User: The target is an ASCH domain-containing protein: MIYKAISLKQPWANLVASGKKAIETRKWKTNYRGDLVICSSKKPDIHPAGYALCIAELYHIEPMKKNHERHACIKVYPGAYSWFLKNIRPISPIIPVKGQLGIFDLKL

The starting binder is this nanobody: QVQLQESGGGLVQPGSSLRLSCAASGFEKDESVMHWVRQAPGKGPEWVSSINLEENDKNYATSVKGRFSISRDNPSKTLYLQMNSLRPEDSAVYYCARYDVSFDGGRGIFRFYRGQGTQVTVSS

Folding the sequences together gives this model.
Amino acid sequence: MIYKAISLKQPWANLVASGKKAIETRKWKTNYRGDLVICSSKKPDIHPAGYALCIAELYHIEPMKKNHERHACIKVYPGAYSWFLKNIRPISPIIPVKGQLGIFDLKL
Amino acid sequence: QVQLQESGGGLVQPGSSLRLSCAASGFEKDESVMHWVRQAPGKGPEWVSSINLEENDKNYATSVKGRFSISRDNPSKTLYLQMNSLRPEDSAVYYCARYDVSFDGGRGIFRFYRGQGTQVTVSS
């Protein structure tokens, strides 16, 4: 099955998988809405690195505001967009993957 | 030491209801999304439902939507699954689960924790 995926550096990928980080932030936006496999980048080498961890639903994107900081787990920064995530579904066991930049296709 | 303990399973007839409970202990933080997953004999695990800490993001597998209801009581660290209109295909061991990071010898270990499960059998 082919999924849309996105890579995050640790510890941010773990925070999404646990549900603490319900907002991802990027300096770019997309018209895509739907499921994203959340993958951890190989760098930094904070366990687990280089794995597909969970599936989240991307349902809204808007410019980042100060009141997003709690769920984004980061302070607002210039040019940031908040990517709103919900519906976390586990991938267990986690699957080794090679990440790519941006949103990419991932066969699981 | 982290523990998840499921209870409330049983043998029931089609159309019956059951309420599963999951007691969580040993976790340092209550912020995790909690999940119900189930596994029938000879099948892989199936995600059933999830709930976030604020209880404003509740989600269900298509096969159970409209029949099952997830809830949590954060002060008691207890997760619930109300299962109505049970069908034979709902028969499985039900596990509550969450992601967490644990430390072992100074290394962070990311884990998907689940309990021992509780058996639900729906049979006429």

Expert: All structures and outcomes here come from computational predictions, and none has been measured.

User: Does changing the binder's Phe112 to Met hurt or help binding?

Expert: It is predicted to hurt badly. This CDR3 ring rests against the target's Pro90 and Ser92, and with methionine the model finds no reliable placement for the binder. A flexible chain may be a poor substitute for a flat ring against proline.

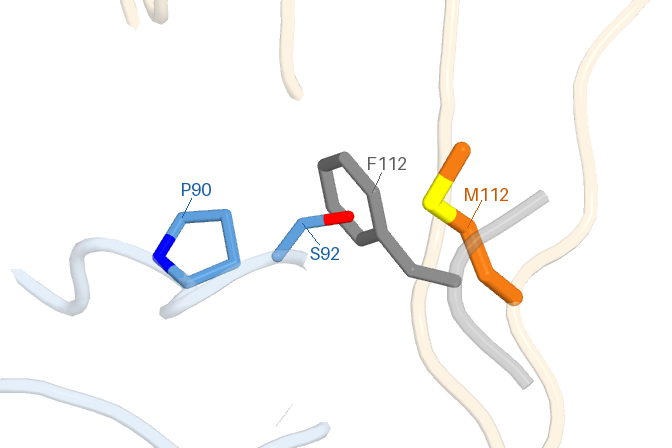
Phe112 to Met, with the old side chain gray, the new one orange, and target Pro90 and Ser92 blue. Dashes in these pictures mark polar contacts in a single prediction; the text follows the consensus of the predictions, so the two can differ.

User: Is the His35 to Tyr mutant an upgrade or a downgrade?

Expert: A large predicted downgrade. His35 in CDR1 touches the target's Ile88 and Pro90, whereas the mutant has no convincing binding arrangement. The larger ring may not fit there.

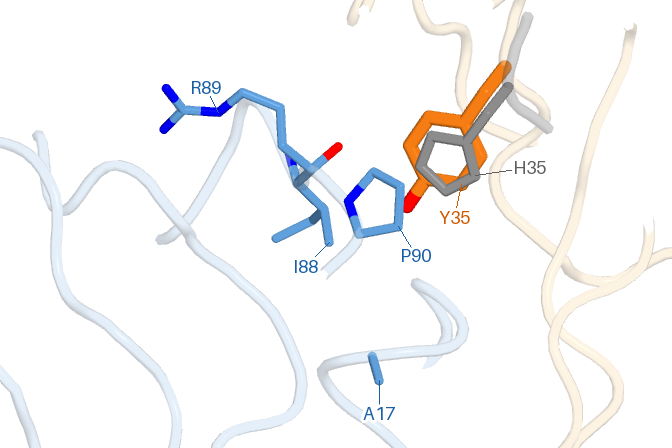
His35 to Tyr, near target Ala17, Ile88, Arg89 and Pro90.

User: After Phe110 to Met, does the binder attach better?

Expert: No, it is expected to attach much less well. Methionine at this CDR3 position still meets target Asn14 and Pro48 but loses Ala17, suggesting that the broad ring covers this patch better. Binder Ser50 also loses its hydrogen bond to the target's Ile88 backbone.

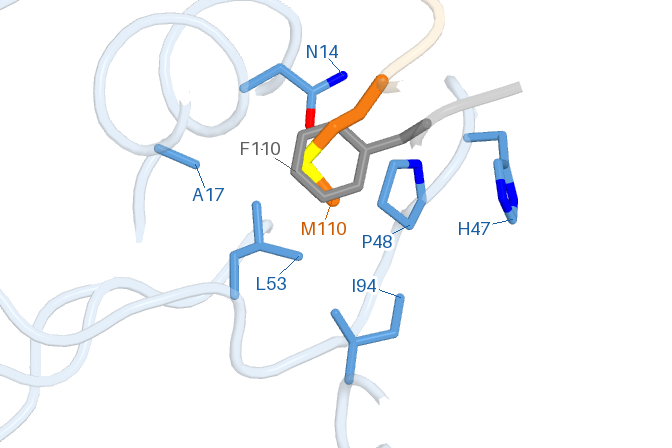
Phe110 to Met, with target residues including Asn14, Ala17 and Pro48.

User: Does Ser50 to Pro hurt or help?

Expert: It hurts predicted binding severely, leaving the binder's placement uncertain. Proline cannot donate the hydrogen bond this CDR2 serine makes to the target's Ile88 backbone, and it may also distort the binder's own strand.

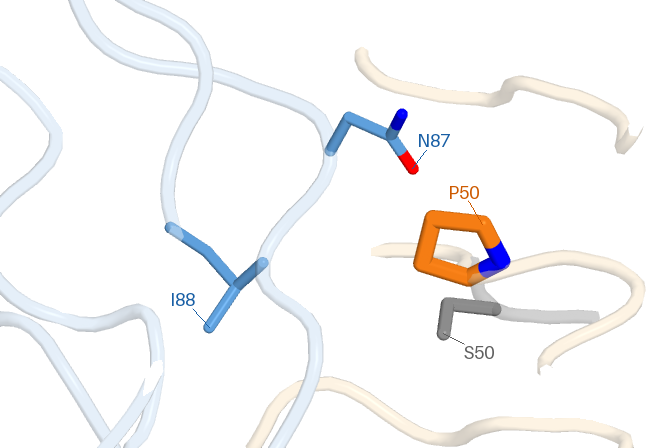
Ser50 to Pro, beside target Asn87 and Ile88.

User: Is Phe112 to Leu an upgrade or a downgrade?

Expert: A downgrade, as modelled. Leucine loses target Pro90 and only grazes Ser92, while binder His35 and Ser50 lose their contacts with target Ile88. Hydrophobic character alone seems insufficient to replace the ring.

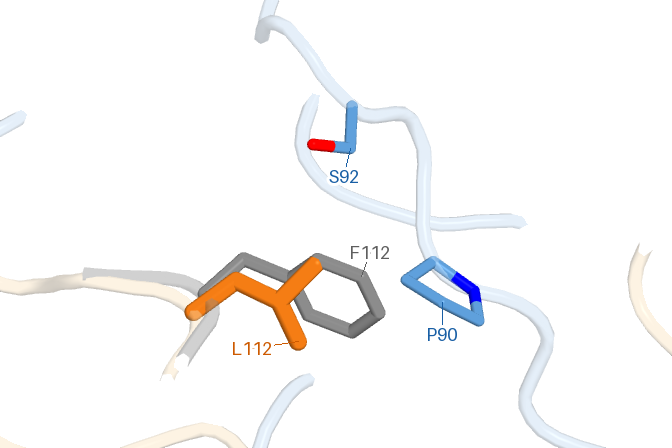
Phe112 to Leu, beside target Pro90 and Ser92.

User: Does the binder attach better with Ser32 to Val?

Expert: Yes, it is predicted to attach better, and this mutant becomes the working design. Serine in CDR1 only brushes target Ser18, whereas valine's branched, nonpolar side chain sits against it. In CDR3, Val101, Phe103 and Phe110 gain contacts with target Ser18, Leu15 and Leu53, respectively. These gains apparently outweigh the loss of binder Glu31's packing against target Lys20, and of the contacts from binder His35 and Ser50 to target Ile88.

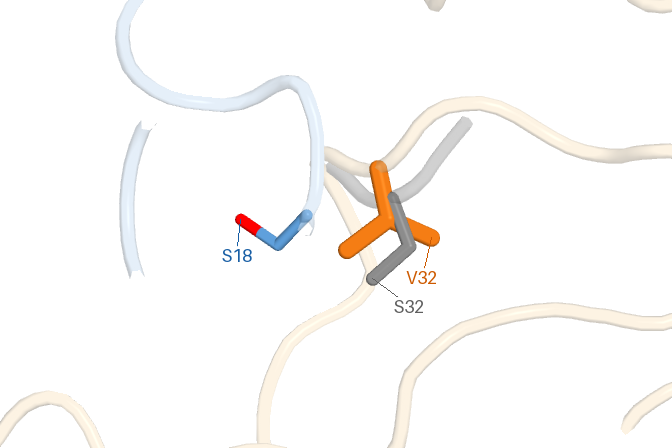
Ser32 to Val, next to target Ser18.

User: Does Gly108 to Thr hurt or help the working design?

Expert: Neither, by prediction, so glycine stays. This CDR3 position trades a glancing touch on target His47 for packing against Ile46, but binder Phe103 loses target Leu15. The changes may cancel out.

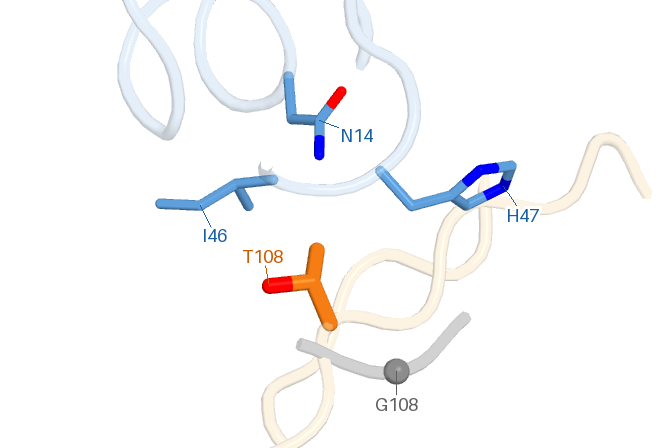
Gly108 to Thr, near target Asn14, Ile46 and His47.

User: Is Val101 to Gln a step up or down?

Expert: A step down in computed binding. Valine in CDR3 lies against target Ser18, while the longer, polar glutamine finds no lasting partner. Binder Phe103 also comes away from target Leu15, suggesting that the loop sits less snugly.

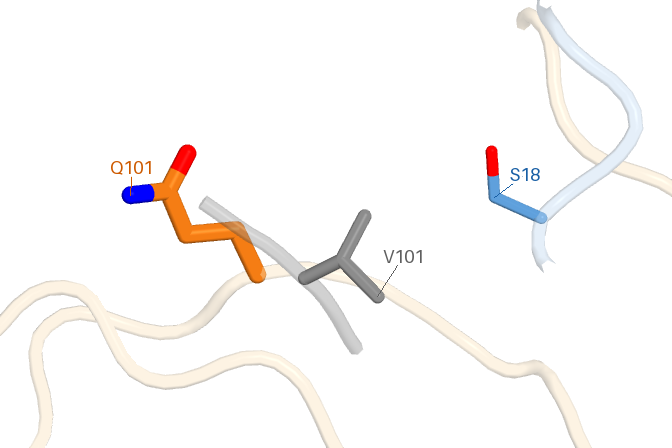
Val101 to Gln, next to target Ser18.

User: After Phe112 to Val, is attachment any better?

Expert: No, it is predicted to be far worse, with no dependable bound structure. Valine is probably too short to span target Pro90 and Ser92 as the ring does.

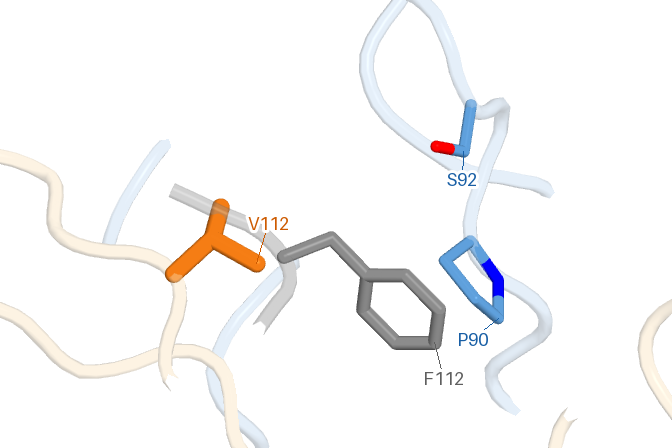
Phe112 to Val, beside target Pro90 and Ser92.

User: Say whether Tyr99 to Asn hurts or helps.

Expert: Neither in the model, so tyrosine stays. This CDR3 tyrosine contacts target Ala17, Ser18 and Pro90 and hydrogen-bonds to the target's Leu53 backbone, while asparagine only skims the first three. Binder Phe110 loses target Leu53, and binder Val101 shifts from target Ser18 to Asn14. However, binder His35 and Ser50 regain target Ile88, which may compensate.

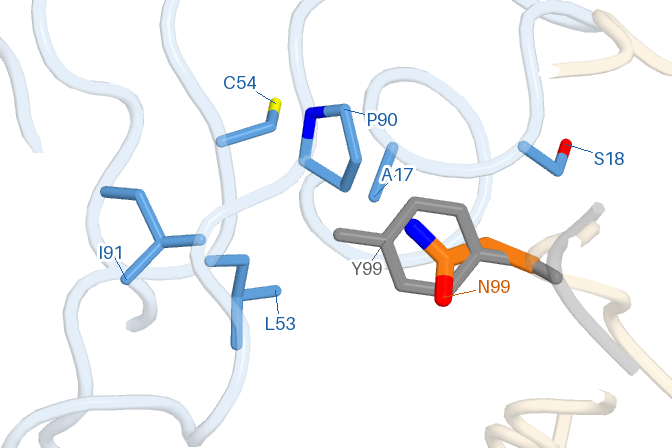
Tyr99 to Asn, with target residues including Ala17, Ser18, Leu53 and Pro90.

User: Is the Phe112 to Ser mutant an upgrade or a downgrade?

Expert: A steep predicted downgrade, and the binder cannot be placed with confidence. Small, polar serine presumably offers too little surface to replace the ring against target Pro90 and Ser92.

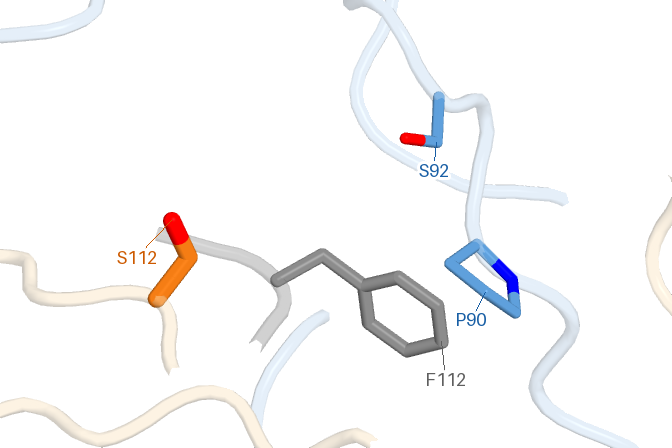
Phe112 to Ser, beside target Pro90 and Ser92.

User: Does His35 to Ile make the binder attach better?

Expert: No, modelled attachment is much poorer. His35 touches target Pro90 in the working design, and the mutant has no clear binding mode. Since tyrosine also fares badly, the site may need histidine's particular size and polarity.

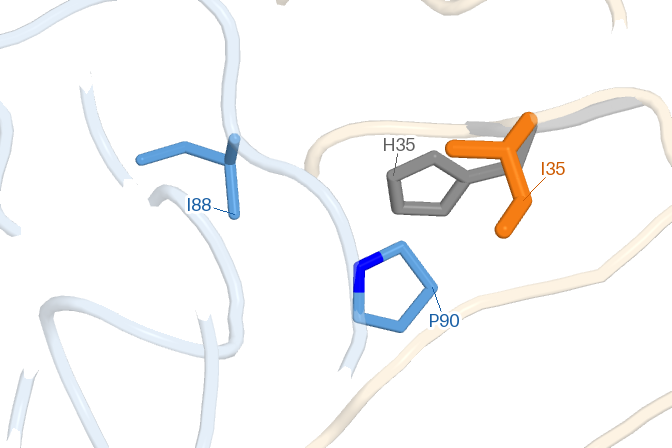
His35 to Ile, overlaid on the earlier design's pose, near target Ile88 and Pro90.

User: Does Lys29 to Asp hurt or help?

Expert: It helps predicted binding, and joins Val32 in the working design. The CDR1 lysine has no stable target contact, whereas aspartate lies against target Lys20 and forms a salt bridge with it. Reversing the charge plausibly turns repulsion into attraction, although binder Val101 loses its contact with target Ser18.

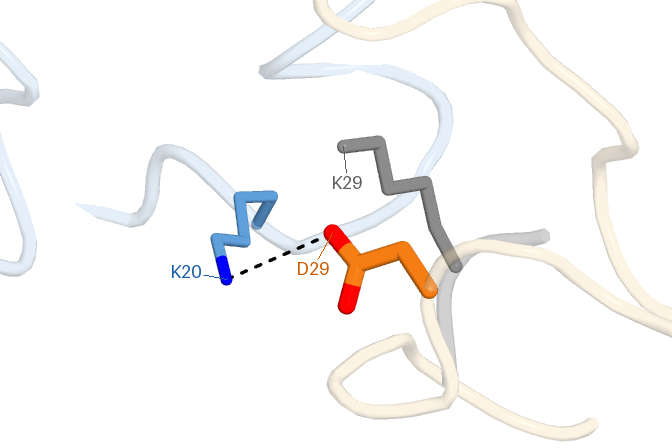
Lys29 to Asp, next to target Lys20.

User: Is Asp29 to Tyr an upgrade or a downgrade?

Expert: A major downgrade in the prediction, with the complex no longer well defined. Bulky, neutral tyrosine cannot keep the salt bridge to target Lys20, which supports a preference for a small acidic residue here.

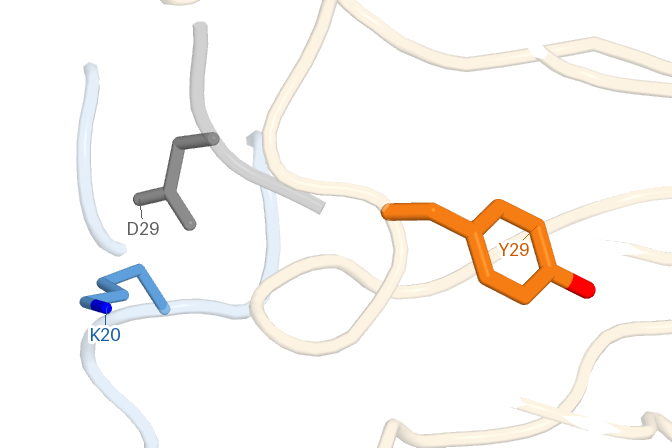
Asp29 to Tyr, overlaid on the earlier design's pose, near target Lys20.

User: After Tyr99 to Trp, does the binder attach better?

Expert: No, it is expected to attach far less well. Tryptophan keeps target Ser18 and Pro90 but loses Ala17 and the hydrogen bond to Leu53. Binder His35 picks up target Pro90, yet binder Glu31 loses its salt bridge to target Lys20, and binder Phe110 loses target Leu53. Because the smaller asparagine is tolerated, excess bulk is a likelier cause than the missing hydrogen bond.

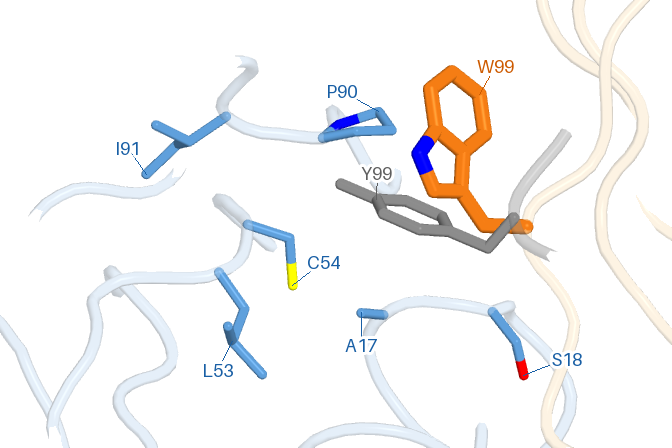
Tyr99 to Trp, with target residues including Ala17, Ser18, Leu53 and Pro90.

User: Does Gly106 to Asn hurt or help?

Expert: Neither, as computed, so glycine is kept. This CDR3 position makes no consistent contact with the target before or after the substitution.

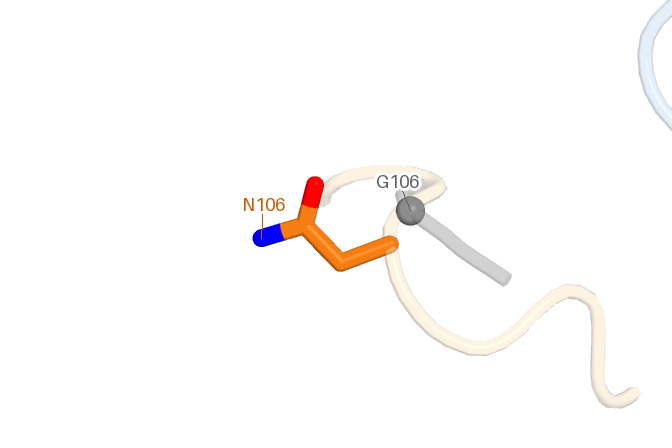
Gly106 to Asn, with no target residue close enough to draw.

User: Is Lys58 to Ile a step up or down?

Expert: A predicted step up, and it enters the working design. Neither side chain at this CDR2 position holds a target contact, so direct packing does not explain the gain. The neighbouring binder residue Asn59 gains a hydrogen bond to target Asn87, perhaps because the branched isoleucine steadies their strand.

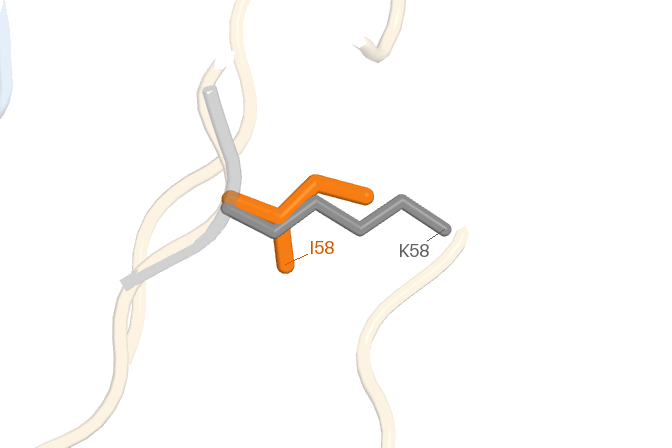
Lys58 to Ile, with no target residue close enough to draw.

User: Does the binder attach better after Asn59 to Gln?

Expert: No, predicted attachment is much weaker. Glutamine still touches target Asn87 but loses the hydrogen bond, probably because its extra carbon misplaces the amide. Binder Trp47, in the framework, also loses target Pro90, while binder His35 gains it.

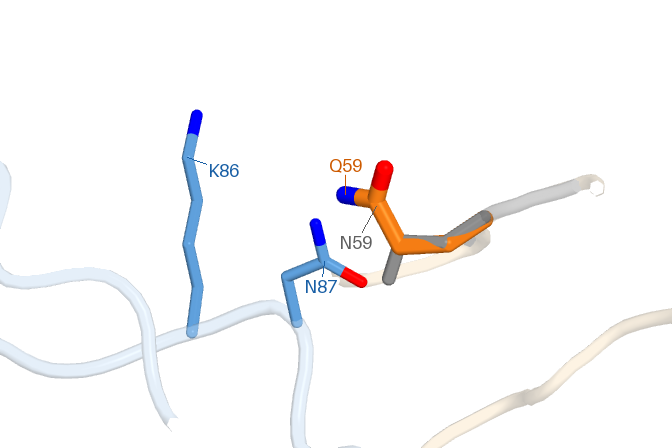
Asn59 to Gln, beside target Lys86 and Asn87.

User: Does Asn59 to Leu hurt or help?

Expert: It hurts modelled binding greatly, and no trustworthy complex emerges. Leucine is close to asparagine in size, but its side chain cannot hydrogen-bond to target Asn87, so polarity appears to matter as well as length.

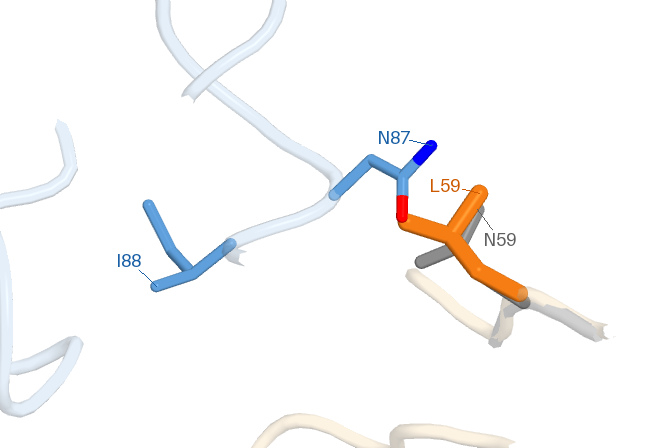
Asn59 to Leu, overlaid on the earlier design's pose, near target Asn87 and Ile88.

User: Which design is best overall, and what does this target want from a binder?

Expert: The best carries Ser32 to Val, Lys29 to Asp and Lys58 to Ile. It is predicted to bind far better than the start, with a confidently modelled interface.

Its sequence is: QVQLQESGGGLVQPGSSLRLSCAASGFEDDEVVMHWVRQAPGKGPEWVSSINLEENDINYATSVKGRFSISRDNPSKTLYLQMNSLRPEDSAVYYCARYDVSFDGGRGIFRFYRGQGTQVTVSS

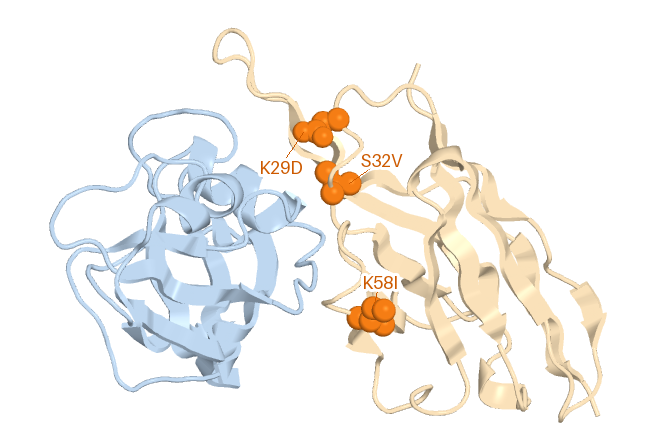
The final complex, with the target pale blue, the binder pale orange, and the side chains that differ from the start as orange spheres.

The predictions favor acidic side chains facing the target's basic ones: binder Asp29 and Glu31 pair with target Lys20, and binder Glu31 and Glu54 with target Arg70. At target Ser18, they favor compact nonpolar packing from binder Val32, beside a backbone hydrogen bond from Val33.

In CDR3, they favor aromatic rings, with Phe112 against target Pro90 and Ser92, and Phe110 across target Asn14, Ala17, Pro48, Leu53 and Ile94. Binder position 99 accepts tyrosine or asparagine, and position 101 prefers valine to glutamine. The target's stretch from Lys86 to Pro90 is met by binder Trp47, Asp57 and Asn59, with a short amide favored at 59 and isoleucine over lysine at 58.

On the binder, the predictions argue against nonaromatic replacements at 110 or 112, large rings such as tyrosine at 29 or tryptophan at 99, proline at 50, and exchanging His35 or Asn59.